# Nanobody replacements against a protease inhibitor I42 family protein

A proline in a loop of the target, flanked by methionine and glycine, offered a small, rigid, nonpolar surface to the binder. The target was a protease inhibitor I42 family protein from a Chloroflexota bacterium, possibly a single domain of it, and the binder was a 118-residue nanobody. Every structure and binding change here came from a computed assessment of the interface, and none was measured.

Target sequence: MRGECKPGAKATTVTKSENGKTVQVASGHIVEVVLEGAPGSTGYAWSFVSGNNAVLKPQFDPAKPLDQYQAGVSMPGAPGKFVYKFQAVSAGSAALKFVNKQSWVQDDPKAETFSVTVTVK

Starting nanobody: QVQLQESGGGLVQAGGSLRLSCAASGTTVSSLAVGWYRQAPGKERELVAGIGIGGSTYYADSVKSRFTISRDNAKNTVYLQMNSLKPEDTAVYYCAASRNNFLIDAYWGQGTQVTVSS

Modelled complex:
């Protein structure tokens, strides 16, 4: 198993502007879901909830949302982004769902959500 | 394992001062980023001050110029000096420490109550 994309692989970036929408990608492309946050200062982390692994294969461990965090400035509480990568592996449709939960709150029925449907051709 | 113990909370009149201490055990505090968070009743927990592994500092706008975070490596302790206290500063104050500079995946103390009376 190779485990890496070849150089030059196409990537499609999805942000909150695509919330509730449908986007289309070609098979073999990388889909990047990029969601802003500041988990150190606010405790909020964007977590992946559900998708369709047969169509979009996660390139991350769903149990470790904080591993997906990136910030441009290395300081306490810095704002940054969560980047979730998927490989489009088969034609079909995948409804991706994410939730923004605080690490010290277990049950927040008002937690912000993000969803997008990705159609792979 | 890493443990954090807060102390120095209490009751103080508005305009007064308190110094909170966060004593670390199980590691050296110089290898950690440390933050002071607070949570008032009915409010979300928020970062009020942080000190990075390299000594960079963060302060929330609501506490700038009144609060100072510092680290004493010889005592393995981080301090929050709180001056010019206001009733709005009333909260449980938590110390949190992390091996990363962003204060994620933190170890948490139990909290210390600060009450500022008018």

Numbering ran sequentially along each chain, without an antibody scheme. In the starting model, the binder's CDR2 lay near that proline, P76, while CDR3 reached from the same loop to target P39, L66 and Y69. The framework met target G40, S41, Y44 and W104. Each step was built on the working design, meaning the best one so far, and compared with it.

## 1. F102->Y

With the starting design as the baseline, F102->Y kept predicted affinity about level. In CDR3, F102 rested against target Y69, A71 and S74, and its backbone hydrogen-bonded to that of target G77. Tyrosine preserved all of this, and its hydroxyl found no new partner. The rings appeared interchangeable here, and F102 stayed.

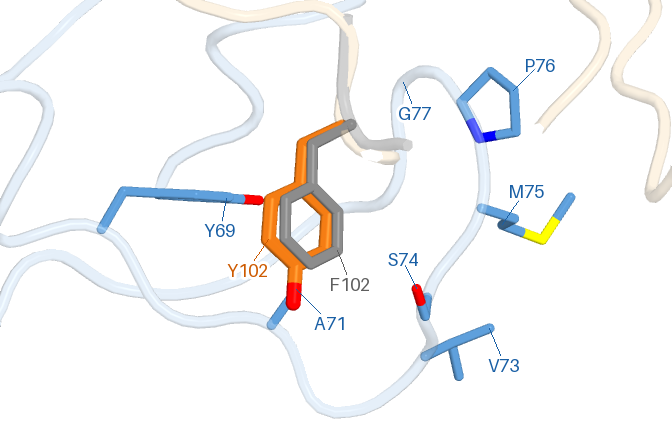
F102->Y near target Y69, A71, S74 and G77, with the old side chain gray, the new one orange and target residues blue. The close-ups each come from a single predicted structure, whose polar contacts are dashed; the description keeps to bonds found in a majority of the models.

## 2. G50->I + F102->N

The computed verdict on G50->I + F102->N was greatly reduced binding. No reliable bound arrangement emerged. G50, in CDR2, had only grazed target P76, so isoleucine may have crowded the loop, while asparagine removed the ring that lay against target Y69 and A71. Either could have been responsible, and both were dropped.

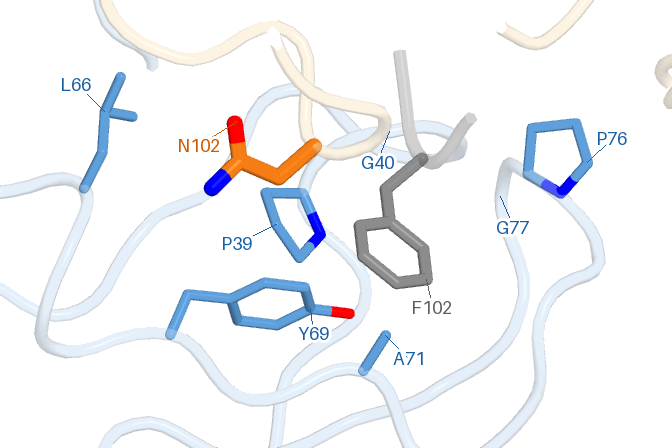
F102->N among target Y69, A71, P76 and G77.

## 3. D105->M

Predicted affinity for the D105->M variant went down sharply. D105, in CDR3, had leaned on target L66, and the variant could not be placed with confidence. Methionine would seem a natural neighbor for leucine, so that contact did not explain the loss. The position may need a polar side chain, and aspartate was retained.

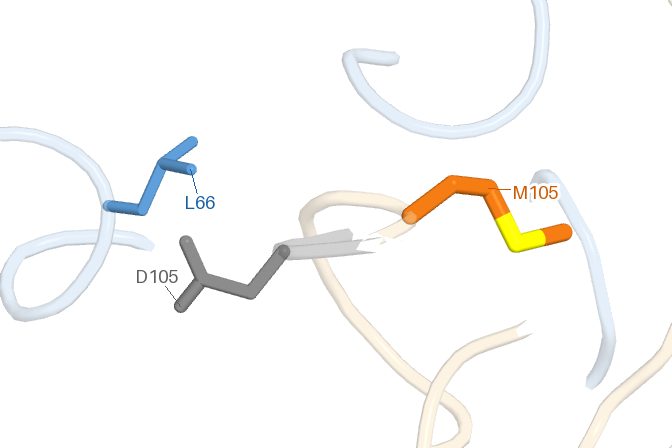
D105->M beside target L66, with the variant overlaid on the earlier design's pose.

## 4. G50->S + G52->R

The G50->S + G52->R variant was built from the working design and was predicted to be much the weaker binder. Both CDR2 glycines had sat at the edge of target P76, and the new complex was too uncertain to interpret. Arginine's bulk was a plausible obstacle, but its effect could not be separated from serine's. Neither was kept.

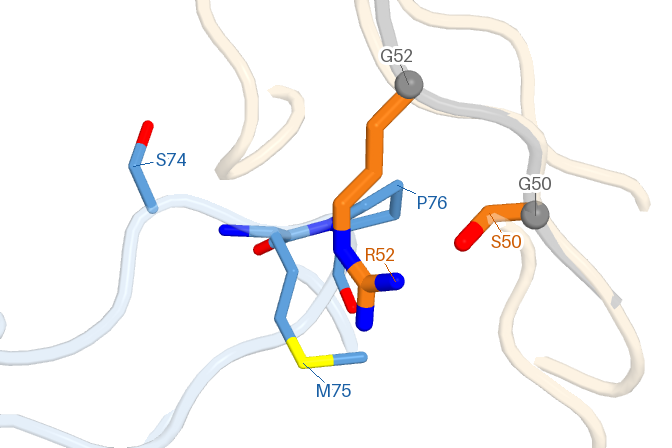
G50->S + G52->R near target S74, M75 and P76, overlaid on the earlier design's pose.

## 5. L103->F

For the L103->F variant, the modelled affinity declined. L103, in CDR3, had nestled against target P76, whereas phenylalanine gave no dependable pose. Since both residues are hydrophobic, shape was the likelier problem: a broad, rigid ring may not fit where leucine did. Leucine remained.

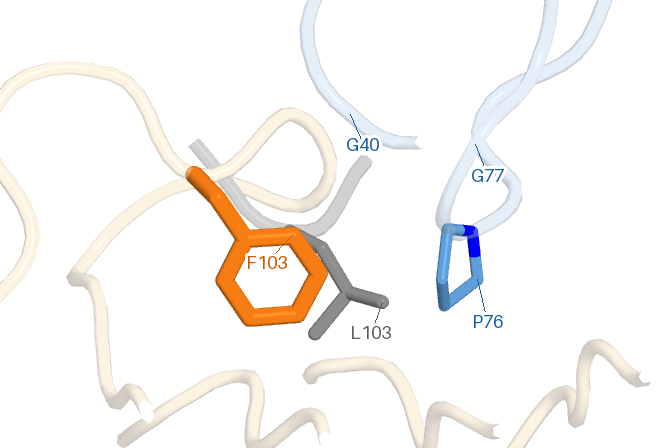
L103->F beside target G40, P76 and G77.

## 6. G50->A

Against the working design, G50->A left predicted affinity near baseline. The added methyl turned a glancing approach to target P76 into real packing, but the backbone hydrogen bond between framework L47 and target S41 disappeared. The gain and loss may have cancelled. There was evidently room for a methyl, though the replacement was not adopted.

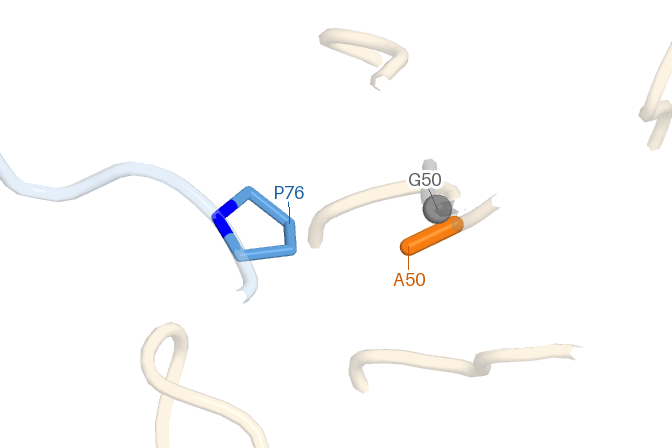
G50->A next to target P76.

## 7. S56->D

The modelled verdict on S56->D was essentially unchanged binding. S56, in CDR2, had brushed target M75 and P76, and aspartate only skimmed P76. This position seemed peripheral enough to carry a negative charge without cost or benefit. Serine was left in place.

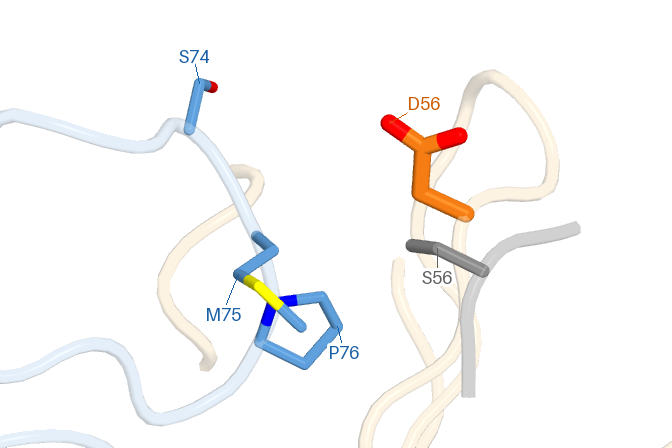
S56->D near target S74, M75 and P76.

## 8. Y58->I

Predicted affinity for the Y58->I variant went up. The CDR2 tyrosine had made only marginal contact with target M75 and P76, while isoleucine settled against P76. A compact, branched hydrocarbon probably matched the proline ring better than the long aromatic side chain had. This variant became the working design.

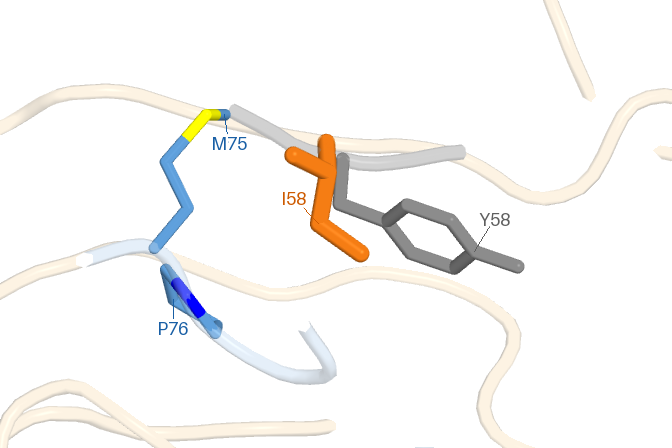
Y58->I beside target M75 and P76.

## 9. F102->Y + D105->R

The F102->Y + D105->R variant was built on the I58 design and was predicted to be the stronger binder. Y102 kept the phenylalanine's contacts and also reached target A78. D105 had by now been making little contact with target L66, whereas R105 lay against it and formed a salt bridge with target D67.

Arginine suited this spot chemically, with a hydrocarbon stem for the leucine and a positive tip for the aspartate. Methionine, in step 3, had offered no such charge. The neutral result for tyrosine in step 1 pointed toward arginine as the main contributor, but arginine was never tried alone, so the gain belonged to the pair. Both were carried forward.

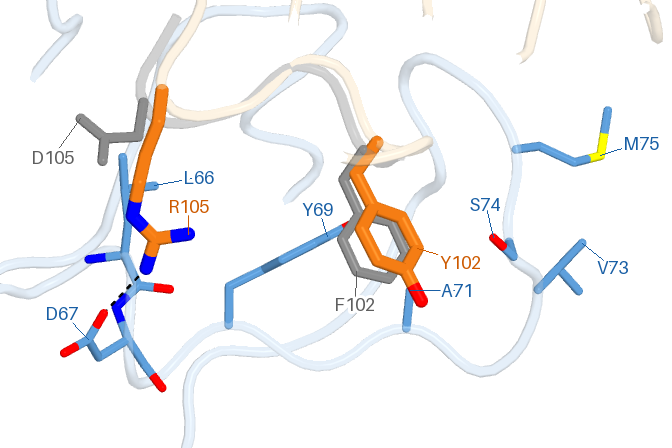
F102->Y + D105->R among target L66, D67, Y69, A71 and S74.

## 10. Y102->F + L103->I

For the Y102->F + L103->I variant, the computed affinity declined steeply. No trustworthy complex was obtained. Phenylalanine had served at 102 earlier, which cast more suspicion on isoleucine, whose branch near the backbone could have disturbed the fit to target P76. The replacements were not separated, and the working design stood.

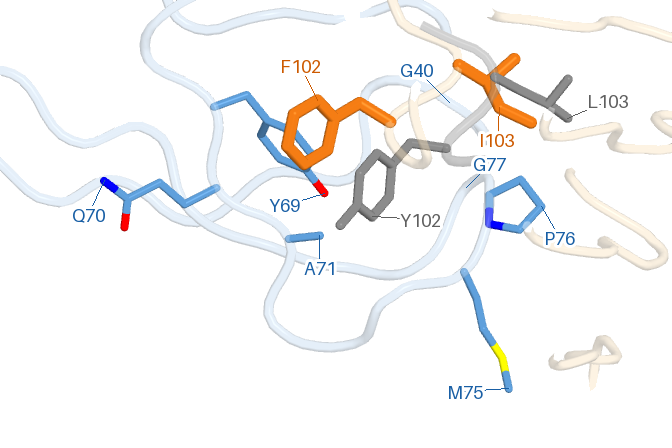
Y102->F + L103->I among target G40, Y69, A71, P76 and G77.

## 11. N101->D

Relative to the working design, N101->D lowered predicted affinity greatly. N101, in CDR3, had hydrogen-bonded to both the side chain and the backbone of target S74. Aspartate kept the side-chain bond but lost the backbone one. Asparagine's amide can donate a hydrogen bond and a carboxylate cannot, which probably mattered, as might the added charge. N101 was retained.

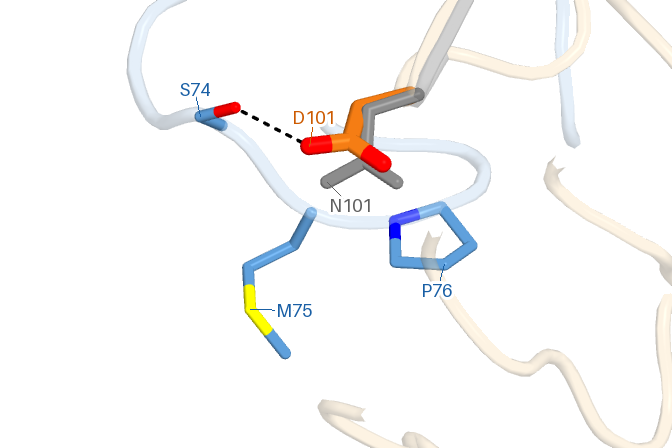
N101->D beside target S74, M75 and P76.

## 12. I58->Y + L103->F

The predicted verdict on I58->Y + L103->F was much weaker binding. In the working design, I58 now touched target M75 and P76 only lightly, while L103 pressed on P76. With aromatic rings at both positions, the pose was unresolved. The result agreed with steps 5 and 8, where each ring had done worse than its aliphatic counterpart, and the variant was set aside.

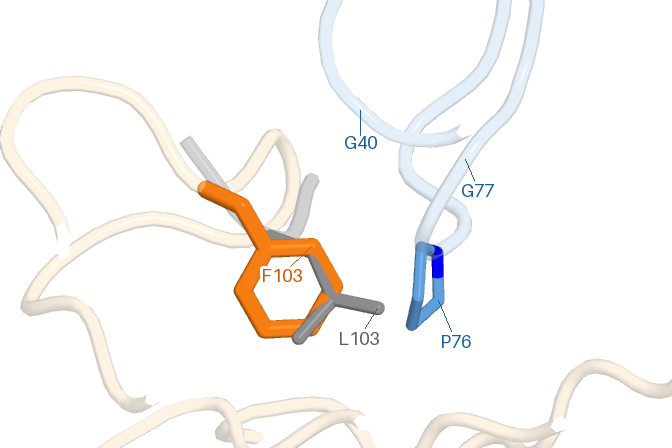
L103->F near target G40, P76 and G77.

## 13. Y102->I + I104->T

Predicted affinity for the Y102->I + I104->T variant fell a long way. The model found no convincing placement. Binder I104, in CDR3, had filled a nonpolar patch formed by target P39, L66 and Y69, for which threonine was smaller and more polar. Isoleucine at 102 also removed the neighboring ring, so the pair probably weakened packing around target Y69, in unknown shares. Neither was carried forward.

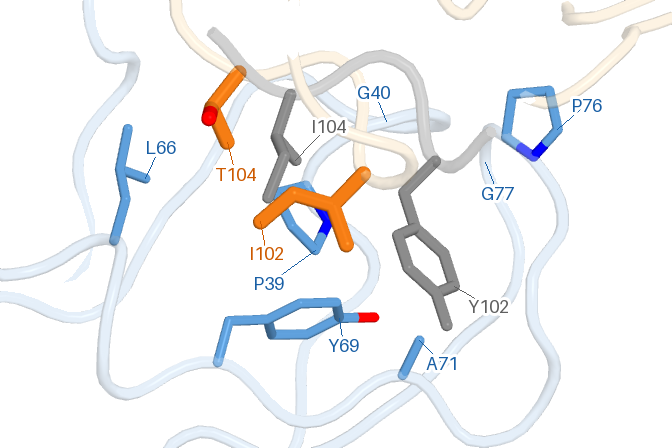
Y102->I + I104->T among target P39, L66, Y69 and A71.

## 14. G50->D + Y102->F

The G50->D + Y102->F variant, made from the working design, was computed to be by far the weaker binder. Its binding mode was uncertain. Aspartate would have put a charge beside nonpolar target P76, where alanine had been tolerated. That seemed a likelier cause than the return to phenylalanine, although the loss of the hydroxyl was never tested alone alongside R105. The pair was discarded.

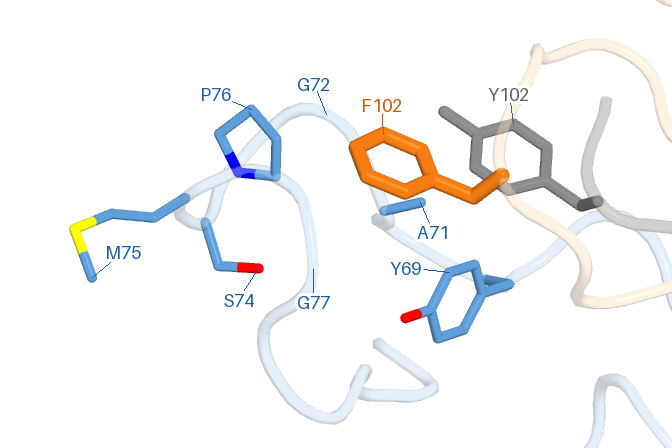
Y102->F near target Y69, A71, S74 and G77.

## 15. G52->H + S56->R

For the G52->H + S56->R variant, the expected affinity dropped heavily. Both original CDR2 residues had just reached target P76, and the larger pair yielded no credible pose. Histidine may have crowded the loop or altered a backbone shape that depended on glycine. Position 56 had accepted aspartate, but that did not clear arginine. The working design was unchanged.

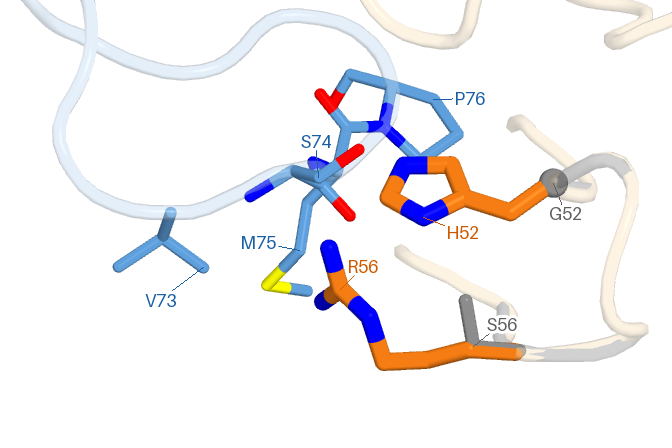
G52->H + S56->R near target S74, M75 and P76, overlaid on the earlier design's pose.

## 16. G52->N + L103->V

Compared with the working design, G52->N + L103->V cut predicted affinity severely. The contacts could not be read with confidence. Valine may have been too short to reach target P76 as leucine had, while asparagine added polar bulk near the same proline. Their effects could not be told apart, and neither was kept.

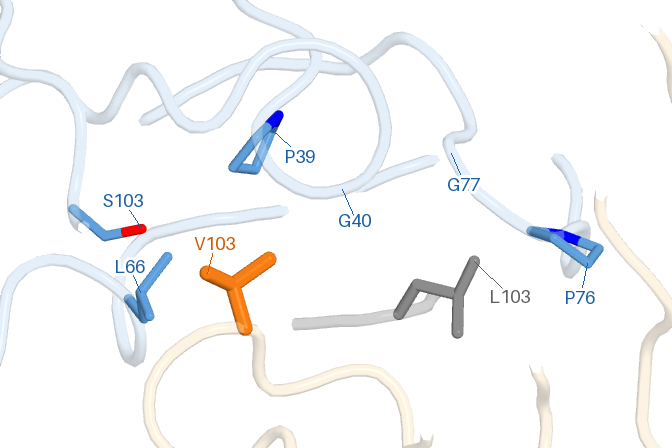
L103->V among target P39, G40, P76 and G77, overlaid on the earlier design's pose.

## The final design

The best design came from step 9 and carried Y58->I + F102->Y + D105->R. It was predicted to bind far better than the start, with moderate confidence in the modelled interface.

Final nanobody: QVQLQESGGGLVQAGGSLRLSCAASGTTVSSLAVGWYRQAPGKERELVAGIGIGGSTIYADSVKSRFTISRDNAKNTVYLQMNSLKPEDTAVYYCAASRNNYLIRAYWGQGTQVTVSS

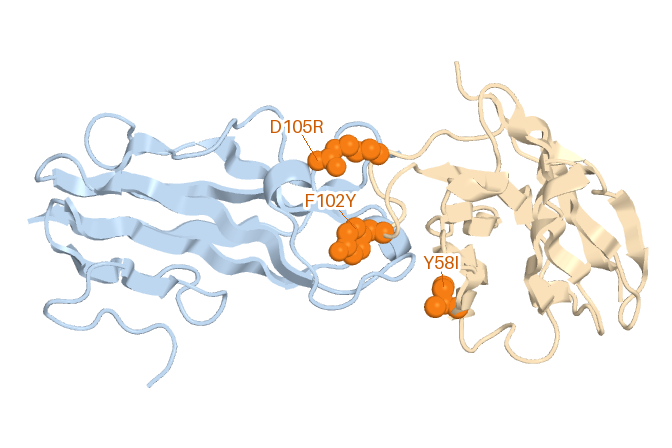
The whole final complex, with the target pale blue, the binder pale orange and the side chains that differ from the start as orange spheres.

## What the target wanted

The predictions favored a closely fitted CDR3. Binder position 101 did best with an amide to hydrogen-bond to target S74, and 102 with an aromatic ring against target Y69 and A71, its backbone bonded to G77. Leucine at 103 covered target P76, and isoleucine at 104 met target P39, L66 and Y69. At 105, arginine spanned target L66 and D67, a favorable arrangement when paired with Y102.

In CDR2, the predictions favored isoleucine over tyrosine at 58, glycine or alanine at 50, and glycine at 52, while 56 accepted serine or aspartate. The framework contacts were never varied: binder Y37, R45 and W108 gathered around target W104, Y37 also hydrogen-bonded to target G40, E44 bonded to target Y44, and L47 rested on target S41.

The clearest replacements to avoid, each predicted to weaken binding alone, were aspartate at 101, phenylalanine at 103 and methionine at 105. The predictions also disfavored anything larger than alanine at 50, any tested replacement of G52, arginine at 56, a nonaromatic residue at 102, isoleucine or valine at 103, and threonine at 104, although these were seen only in pairs.